Q: What is the target?

A: It is an acyl-CoA thioester hydrolase from Candidatus Kentron sp. SD, possibly just one domain of it.

Q: Here is the target sequence: MNTQNPMELNPLSKEESRRLKNYKFEIRVRYSETDMSGNPHHSKYFVWLEESRHALLRKLGLSYRVMEEDGVFFPTVEANCRLLSPVKMDDIIEIQPKIQSANRRFVKIGYVISTREEEPQKVAEAETMHVSVNAEGKATSLPPGYLDLLKKLQQIQKTRTNARVPTFG

And the starting design, an 83-residue minibinder: MKREIKARLRDLGLRISVRETDDGYVINAFRRDDDGKLRRVFEIIIDKNDGRITIKLPPDYDFADARSVLELASKLIEALERQ

Here is the predicted structure of the unmutated complex.
């Protein structure tokens, strides 16, 4: 008899796949998130990454609350961020989280942060790595249904959907 | 080091090691466990040449403290940049 009820996850529909392919999470930089000079505190970039990751996973049905109710915990074991251009209070930025790799032991997610302007500028690049653990903090395998969805999303995010762009020399 | 950072480190029972490298800094934080052994709680790597900040946490890290560790790491980085 199974001692855990595995979470049943629906496969991604075609419409869900289209929405997730180029999903971007939008943030308006708040005054409370900046220092006296108007620059965001370094910690806020990591908070913004977390918010974008939670939003993406929620769209997959893998919210942290749902996973934790199944006894699956998903701590971050590494985060890095390379800051490329400053942003100021009231700027609008977009974060695009992408699954870089996923297996039974870990998930690596990449992020590109850009301004929302006619000519977007890259603000930062980042990566986070997460491992699957049980409630006691011991390593455990990511349930197969979770892994299947994450790998499906990774494939959707890799597929190019470029309209043909005429090129005339 | 600012008073707020020292108080936070004391409250968490953390001991900090800072090592300057050719490319920046490596910061390690340790906590003494119940057996009296020092365990690494986090590592921060600052690369001043490419502008990358990396934070590493052990997988058995208390999940409830992750945000406060990241906040503390940010404060440490800010303090180092002002020197």
């Amino acid at each position: 008899m199974n001692t855990q009820n595995p979470m049943e996850l629906n496969p991604l529909s075609k419409e869900e796949s289209r929405r997730l392919k180029n999903y971007k999470f939008e943030i308006r930089v708040r005054y409370s998130e900046t220092d006296m000079s108007g620059n965001p505190h370094h910690s806020k970039y990591f908070v913004w990454l977390e918010e974008s990751r939670h939003a993406l996973l929620r769209k997959l049905g893998l919210s942290y609350r749902v996973m934790e109710e199944d006894g699956v915990f998903f701590p971050t074991v590494e985060a890095n961020c390379r800051l490329l251009s400053p942003v100021k209070m009231d700027d609008i930025i977009e974060i695009q989280p992408k699954i870089q790799s996923a297996n039974r032991r870990f998930v690596k997610i990449g992020y590109v942060i850009s301004t929302r302007e006619e000519e977007p500028q890259k603000v930062a690049e980042a990566e986070t790595m997460h491992v699957s653990v049980n409630a006691e903090g011991k390593a455990t395998s990511l349930p197969p249904g979770y892994l299947d969805l994450l790998k499906k999303l990774q494939q959707i995010q890799k597929t190019r959907t470029n309209a043909r762009v005429p090129t005339f020399g | 080091m600012k008073r707020e950072i020292k108080a936070r480190l004391r409250d968490l029972g953390l001991r900090i090691s800072v090592r300057e490298t050719d490319d920046g800094y490596v910061i390690n934080a340790f906590r003494r466990d119940d057996d009296g052994k020092l365990r690494r709680v986090f590592e921060i790597i600052i690369d001043k040449n490419d502008g990358r900040i990396t934070i590493k946490l052990p997988p058995d890290y208390d999940f409830a403290d992750a945000r406060s560790v990241l906040e503390l790491a940010s404060k440490l980085i800010e303090a180092l940049e002002r020197q």

Where do they meet?

A: A binder strand pairs with the target strand running from Val77 to Leu83, while a binder helix lies near target His42, Ser43 and Phe46. All structures and effects here are computed, with nothing measured in a lab. Each candidate changes binder residues in the current lead, initially the starting design.

Q: Glutamate in place of Asp50, with asparagine in place of Ile55, would impair recognition of the target. True?

A: True, predicted recognition falls sharply, and no reliable pose emerges. In the lead, Asp50 makes a backbone hydrogen bond with target Arg82, and Ile55 rests against target Phe46. Polar asparagine plausibly suits that aromatic neighbour poorly, though the two changes are not separated.

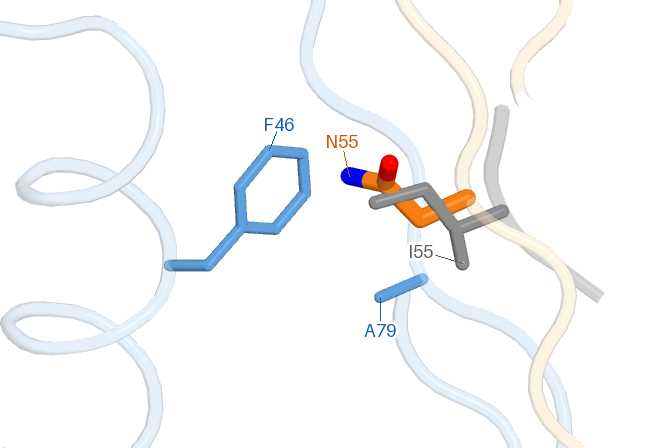
Asparagine in place of Ile55 near target Phe46 and Ala79, with the old side chain gray, the new one orange and target residues blue. Each close-up shows one of several predicted models, with close polar atoms joined by dashes; the text counts only contacts that most of the models share.

Q: How do valine in place of Leu57 and arginine in place of Phe63 affect binding?

A: They leave predicted binding about as is. Val57 keeps the backbone bond to target Val77 but loses the side-chain contact. Arg63 trades target Pro75 for Phe73 and a salt bridge with Glu68, so gains may offset losses.

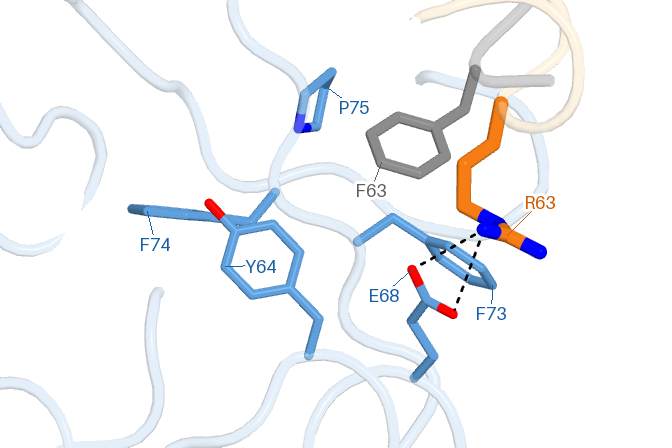
Arginine in place of Phe63, with target Glu68, Phe73 and Pro75.

Q: If my goal is tighter predicted binding, is it worth synthesizing leucine in place of Ile53, threonine in place of Ile55, methionine in place of Leu57 and asparagine in place of Glu78?

A: No, it is predicted to bind worse, with its placement uncertain. The original strand residues cover target His42, Phe46 and Val77, and binder Glu78 hydrogen-bonds to target His41. Disturbing that nonpolar strand face may be the cost.

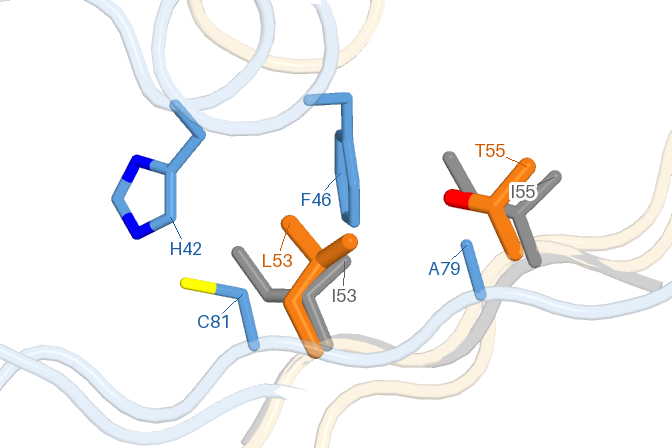
Leucine in place of Ile53 and threonine in place of Ile55, with target His42 and Phe46.

Q: Glutamate in place of Arg52, with glutamine in place of Arg67, would impair recognition. True?

A: True, the model expects weaker recognition and finds no dependable arrangement. Arg52 hydrogen-bonds to target Asn80, and Arg67 forms a salt bridge with target Glu50. Removing Arg52 might relieve repulsion from target Arg82, but apparently not enough to compensate.

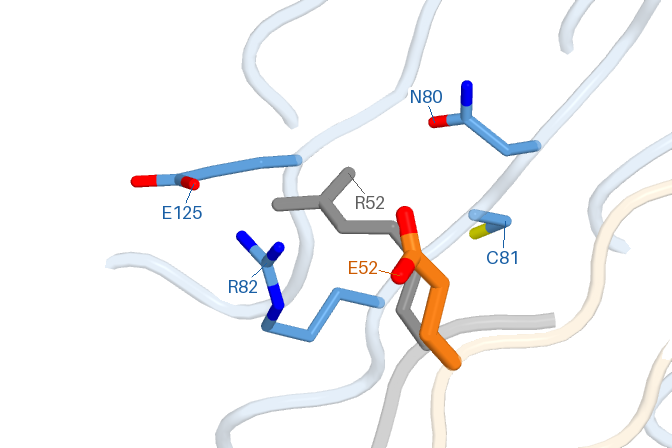
Glutamate in place of Arg52, with target Asn80, Arg82 and Glu125.

Q: What happens with methionine in place of Ile53, aspartate in place of Pro59, lysine in place of Arg67 and arginine in place of Leu70?

A: Predicted binding holds steady. Met53 keeps isoleucine's contacts with target His42 and Cys81, and Arg70 reaches target Thr76. Positions 59 and 67 let go of target Val77 and Glu50, suggesting those contacts are replaceable.

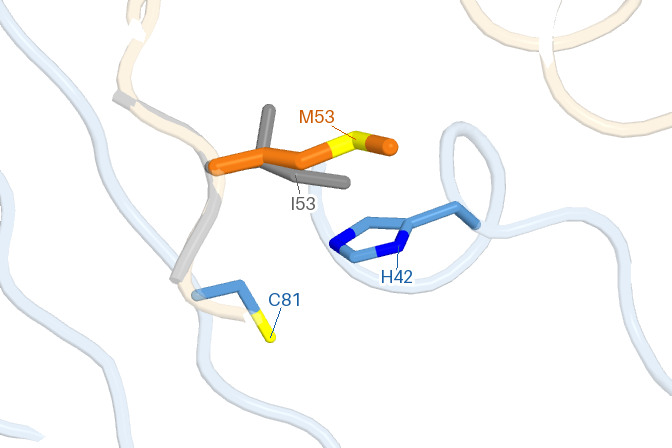
Methionine in place of Ile53, with target His42 and Cys81.

Q: Is tryptophan in place of both Lys56 and Leu57 worth making?

A: No, the prediction is weaker binding. Trp56 still lies against target Glu78, but without lysine's complementary charge. Trp57 adds contacts with target Thr76 and Ala79, while the binder helix loses some with target His41 and Ser43. The bulky rings may unseat that helix.

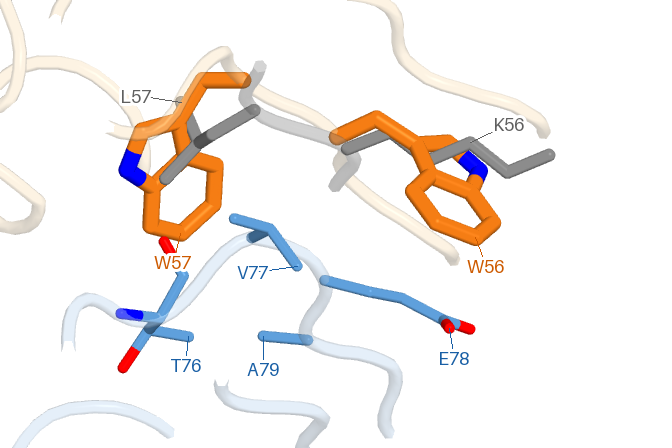
Tryptophan in place of Lys56 and Leu57, with target Thr76 through Ala79.

Q: Lysine in place of Arg52, valine in place of Ile55, aspartate in place of Lys56 and glycine in place of Glu81 would impair recognition. True?

A: True, modelled recognition is far worse, without a trustworthy pose. Aspartate would bring a negative charge beside target Glu78, valine has less reach toward target Phe46, and glycine tends to loosen helices. Any of these could contribute.

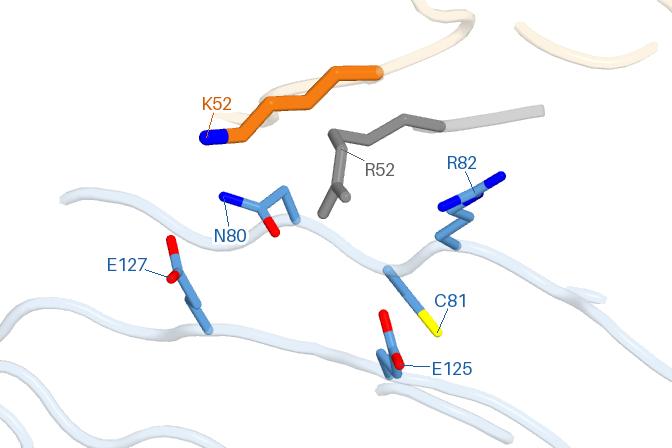
Lysine in place of Arg52, with target Asn80, Arg82 and Glu125.

Q: Briefly, how does tyrosine in place of Leu70 change binding?

A: It boosts predicted binding, and this becomes the current lead. Leucine only grazes target Ser43, whereas tyrosine settles against both Ser43 and Phe46. Binder Ser74 also gains a hydrogen bond to the target His42 backbone. The ring probably fills space that leucine leaves open.

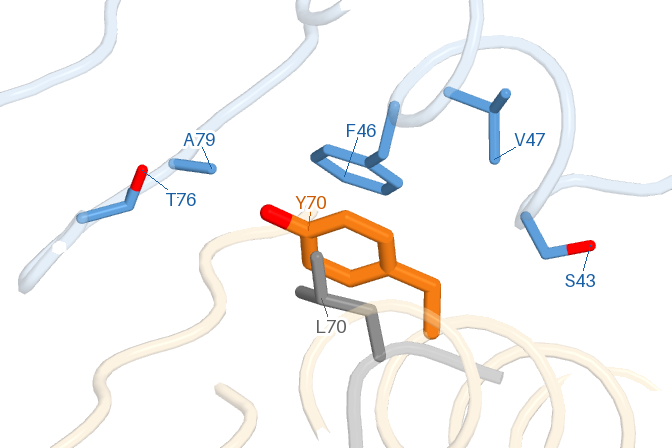
Tyrosine in place of Leu70, with target Ser43 and Phe46.

Q: Would you synthesize arginine in place of Gly51, serine in place of Arg52, aspartate in place of Lys56 and threonine in place of Glu78?

A: No, it is expected to bind much worse. Arg51 adds contact with target Leu83, but Ser52 loses target Asn80 and Thr78 loses target His41. Asp56 hardly meets target Glu78, consistent with like charges repelling, although that change is not isolated.

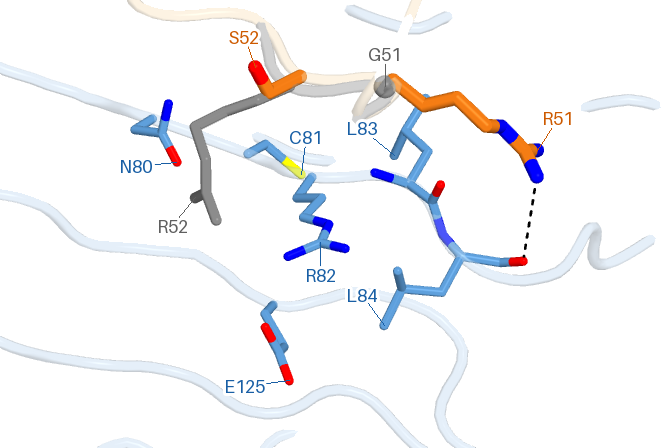
Serine in place of Arg52 and arginine in place of Gly51, with target Asn80, Arg82 and Leu83.

Q: Glutamate in place of Asp50, alone, would impair recognition. True?

A: Not true; predicted recognition stays steady. The backbone hydrogen bond with target Arg82 survives the longer side chain. This points to Asn55 as the likelier cause of the earlier loss, though the lead now differs.

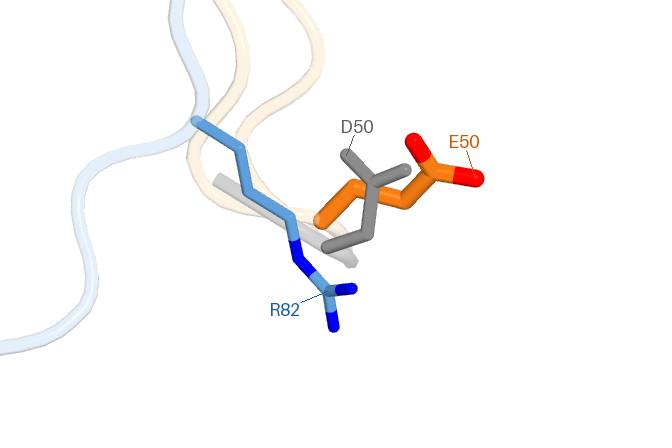
Glutamate in place of Asp50, with target Arg82.

Q: What does glycine in place of Ser74 do to binding?

A: Computed binding is essentially unchanged. Serine's hydrogen bonds to the backbone of target His42 and Ser43 disappear, but binder Glu78 picks up bonds to His42, perhaps compensating.

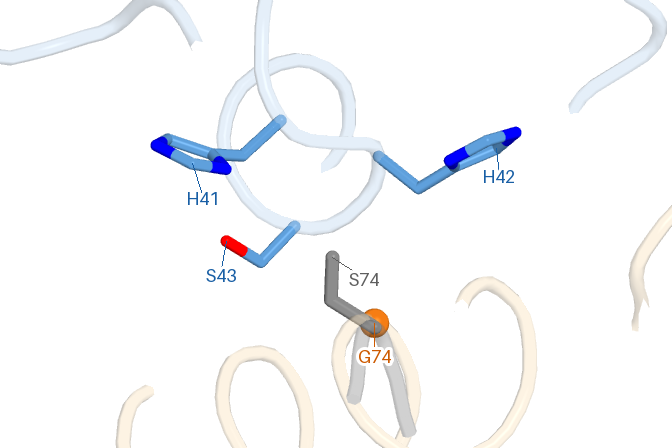
Glycine in place of Ser74, with target His41, His42 and Ser43.

Q: Is it worth making asparagine in place of Gly51, valine in place of Ile53, phenylalanine in place of Tyr70 and isoleucine in place of Ser74?

A: Yes, it is predicted to bind better and becomes the current lead. Asn51 adds a hydrogen bond to the target Leu83 backbone, and Val53 keeps target His42 and Phe46. The binder shifts: Ile74 meets target Ser43 and Phe46, Phe70 moves onto target Thr76, Glu78 and Ala79, and Phe63 gains target Val77 and Val131. Better nonpolar coverage may explain the gain, which belongs to the whole set.

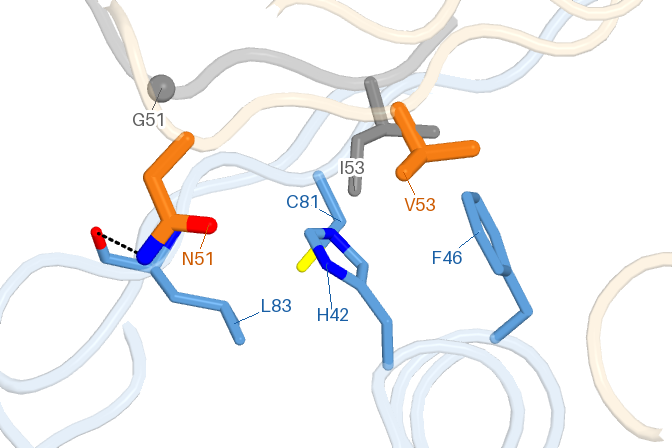
Valine in place of Ile53 and asparagine in place of Gly51, with target His42, Phe46 and Leu83.

Q: Threonine in place of Arg52 would impair recognition. True?

A: Not true; the prediction barely moves. Threonine gives up the hydrogen bond to target Asn80 but still touches target Arg82, now without a like charge. Those effects may cancel.

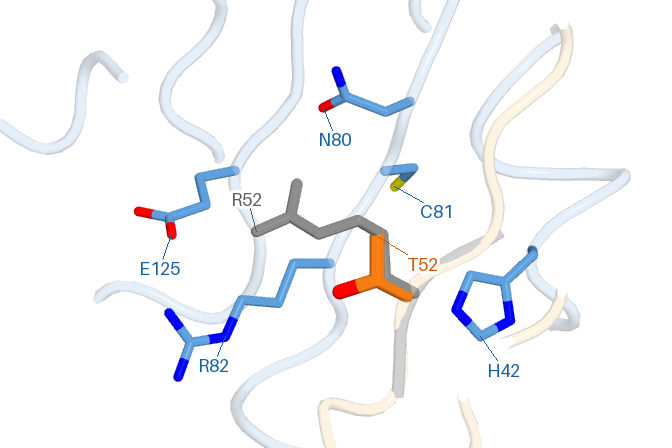
Threonine in place of Arg52, with target Asn80 and Arg82.

Q: How does binding respond to valine in place of both Ile44 and Ile77, serine in place of Val53 and leucine in place of Phe70?

A: It is modelled as about the same. Position 44 stays off the interface, while Ser53 keeps only its backbone pairing and binder Val77 loses the target. The binder repositions so that Leu70 and Phe63 cover target Phe46, possibly replacing the lost contacts.

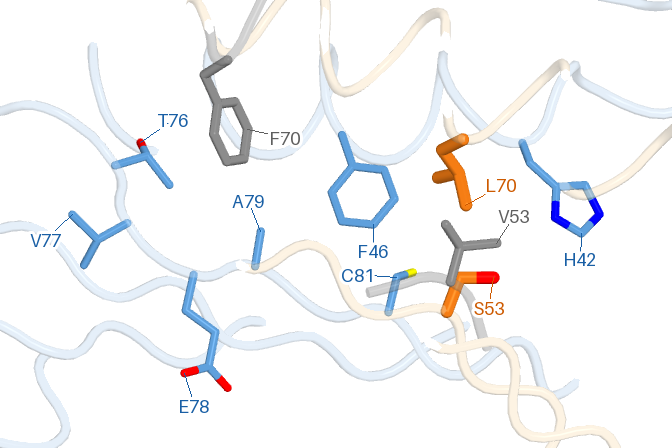
Serine in place of Val53 and leucine in place of Phe70, with target His42, Phe46 and Ala79.

Q: Should I synthesize methionine in place of Phe70, leucine in place of Glu78 and tryptophan in place of both Ile77 and Glu81?

A: No, predicted binding is worse. Leu78 forfeits a salt bridge with target Lys44, and Trp81 loses glutamate's hydrogen bonds to target His42 and Ser43. In a shifted pose, Met70 reaches target Phe46 and Trp77 reaches target Leu83, apparently too little to replace the polar contacts.

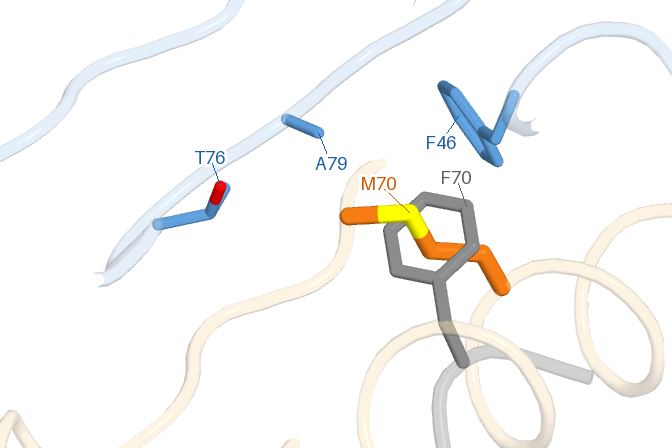
Methionine in place of Phe70, with the old binder laid onto the new pose beside target Phe46, Thr76 and Ala79.

Q: Tyrosine in place of both Phe63 and Phe70 would impair recognition. True?

A: Not true; predicted recognition improves, making this the current lead. Tyr63 keeps target Val77, Val131, Val133 and Gly137, while Tyr70 keeps target Thr76 and Ala79. Binder Arg82 gains target His41. Neither hydroxyl shows a new hydrogen bond to the target, so the contacts leave the gain largely unexplained.

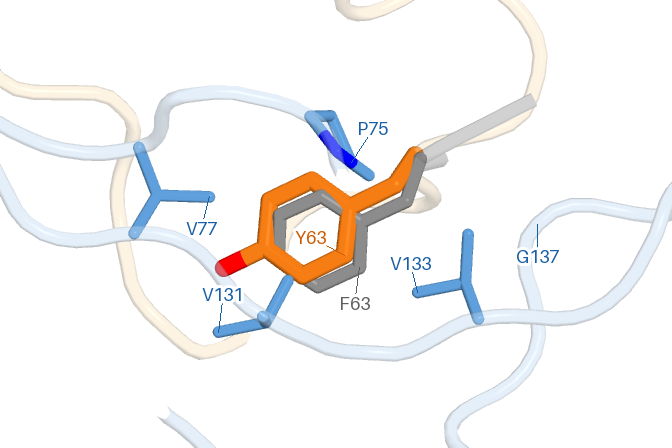
Tyrosine in place of Phe63, with target Val77, Val131, Val133 and Gly137.

Q: What is the effect of threonine in place of Ile55, arginine in place of Ala64, glutamine in place of Tyr70 and proline in place of Glu81?

A: They erode predicted binding. Thr55 loses target Phe46, Gln70 swaps ring packing for a hydrogen bond to the target Thr76 backbone, and Pro81 abandons target His41, His42 and Ser43. Arg64's contact with target Glu136 seems insufficient compensation.

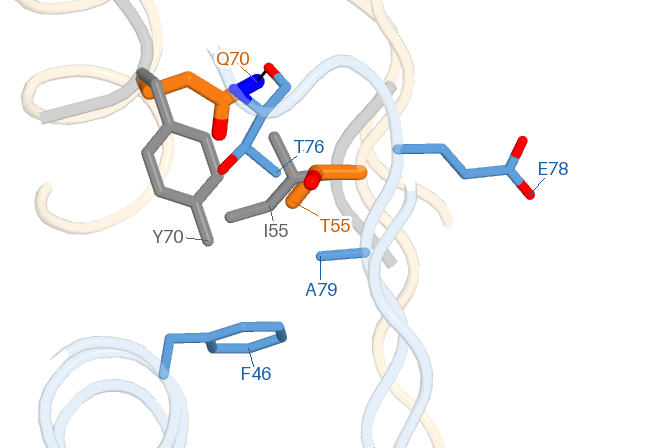
Threonine in place of Ile55 and glutamine in place of Tyr70, with target Phe46, Thr76 and Ala79.

Q: Which design is best overall?

A: The one carrying Asn51, Val53, Tyr63, Tyr70 and Ile74, with a confidently modelled interface and far better predicted binding than the start: MKREIKARLRDLGLRISVRETDDGYVINAFRRDDDGKLRRVFEIIIDKNDNRVTIKLPPDYDYADARSVYELAIKLIEALERQ

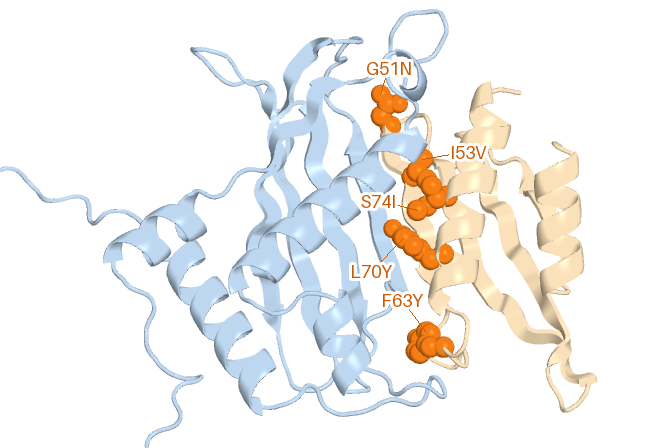
The final complex, target pale blue and binder pale orange, with side chains that differ from the start as orange spheres.

Q: What does this target want from a binder?

A: The predictions favor a strand whose positions 51, 53, 55 and 57 pair with the backbone of target Leu83, Cys81, Ala79 and Val77. They favor nonpolar cover for target Phe46, supplied here by Val53, Ile55 and Ile74, and tyrosines at 63 and 70 against the target's valine patch and strand edge. Binder Lys56 suits target Glu78, and binder glutamates at 78 and 81 suit target Lys44 and the His42 and Ser43 backbone. Position 50 accepts either acid, and 52 accepts threonine.

They disfavor smaller or polar residues at 55, aspartate at 56, paired tryptophans at 56 and 57, and removing binder Glu78 or Glu81. Each of those warnings comes from combined changes, so individual blame remains an inference.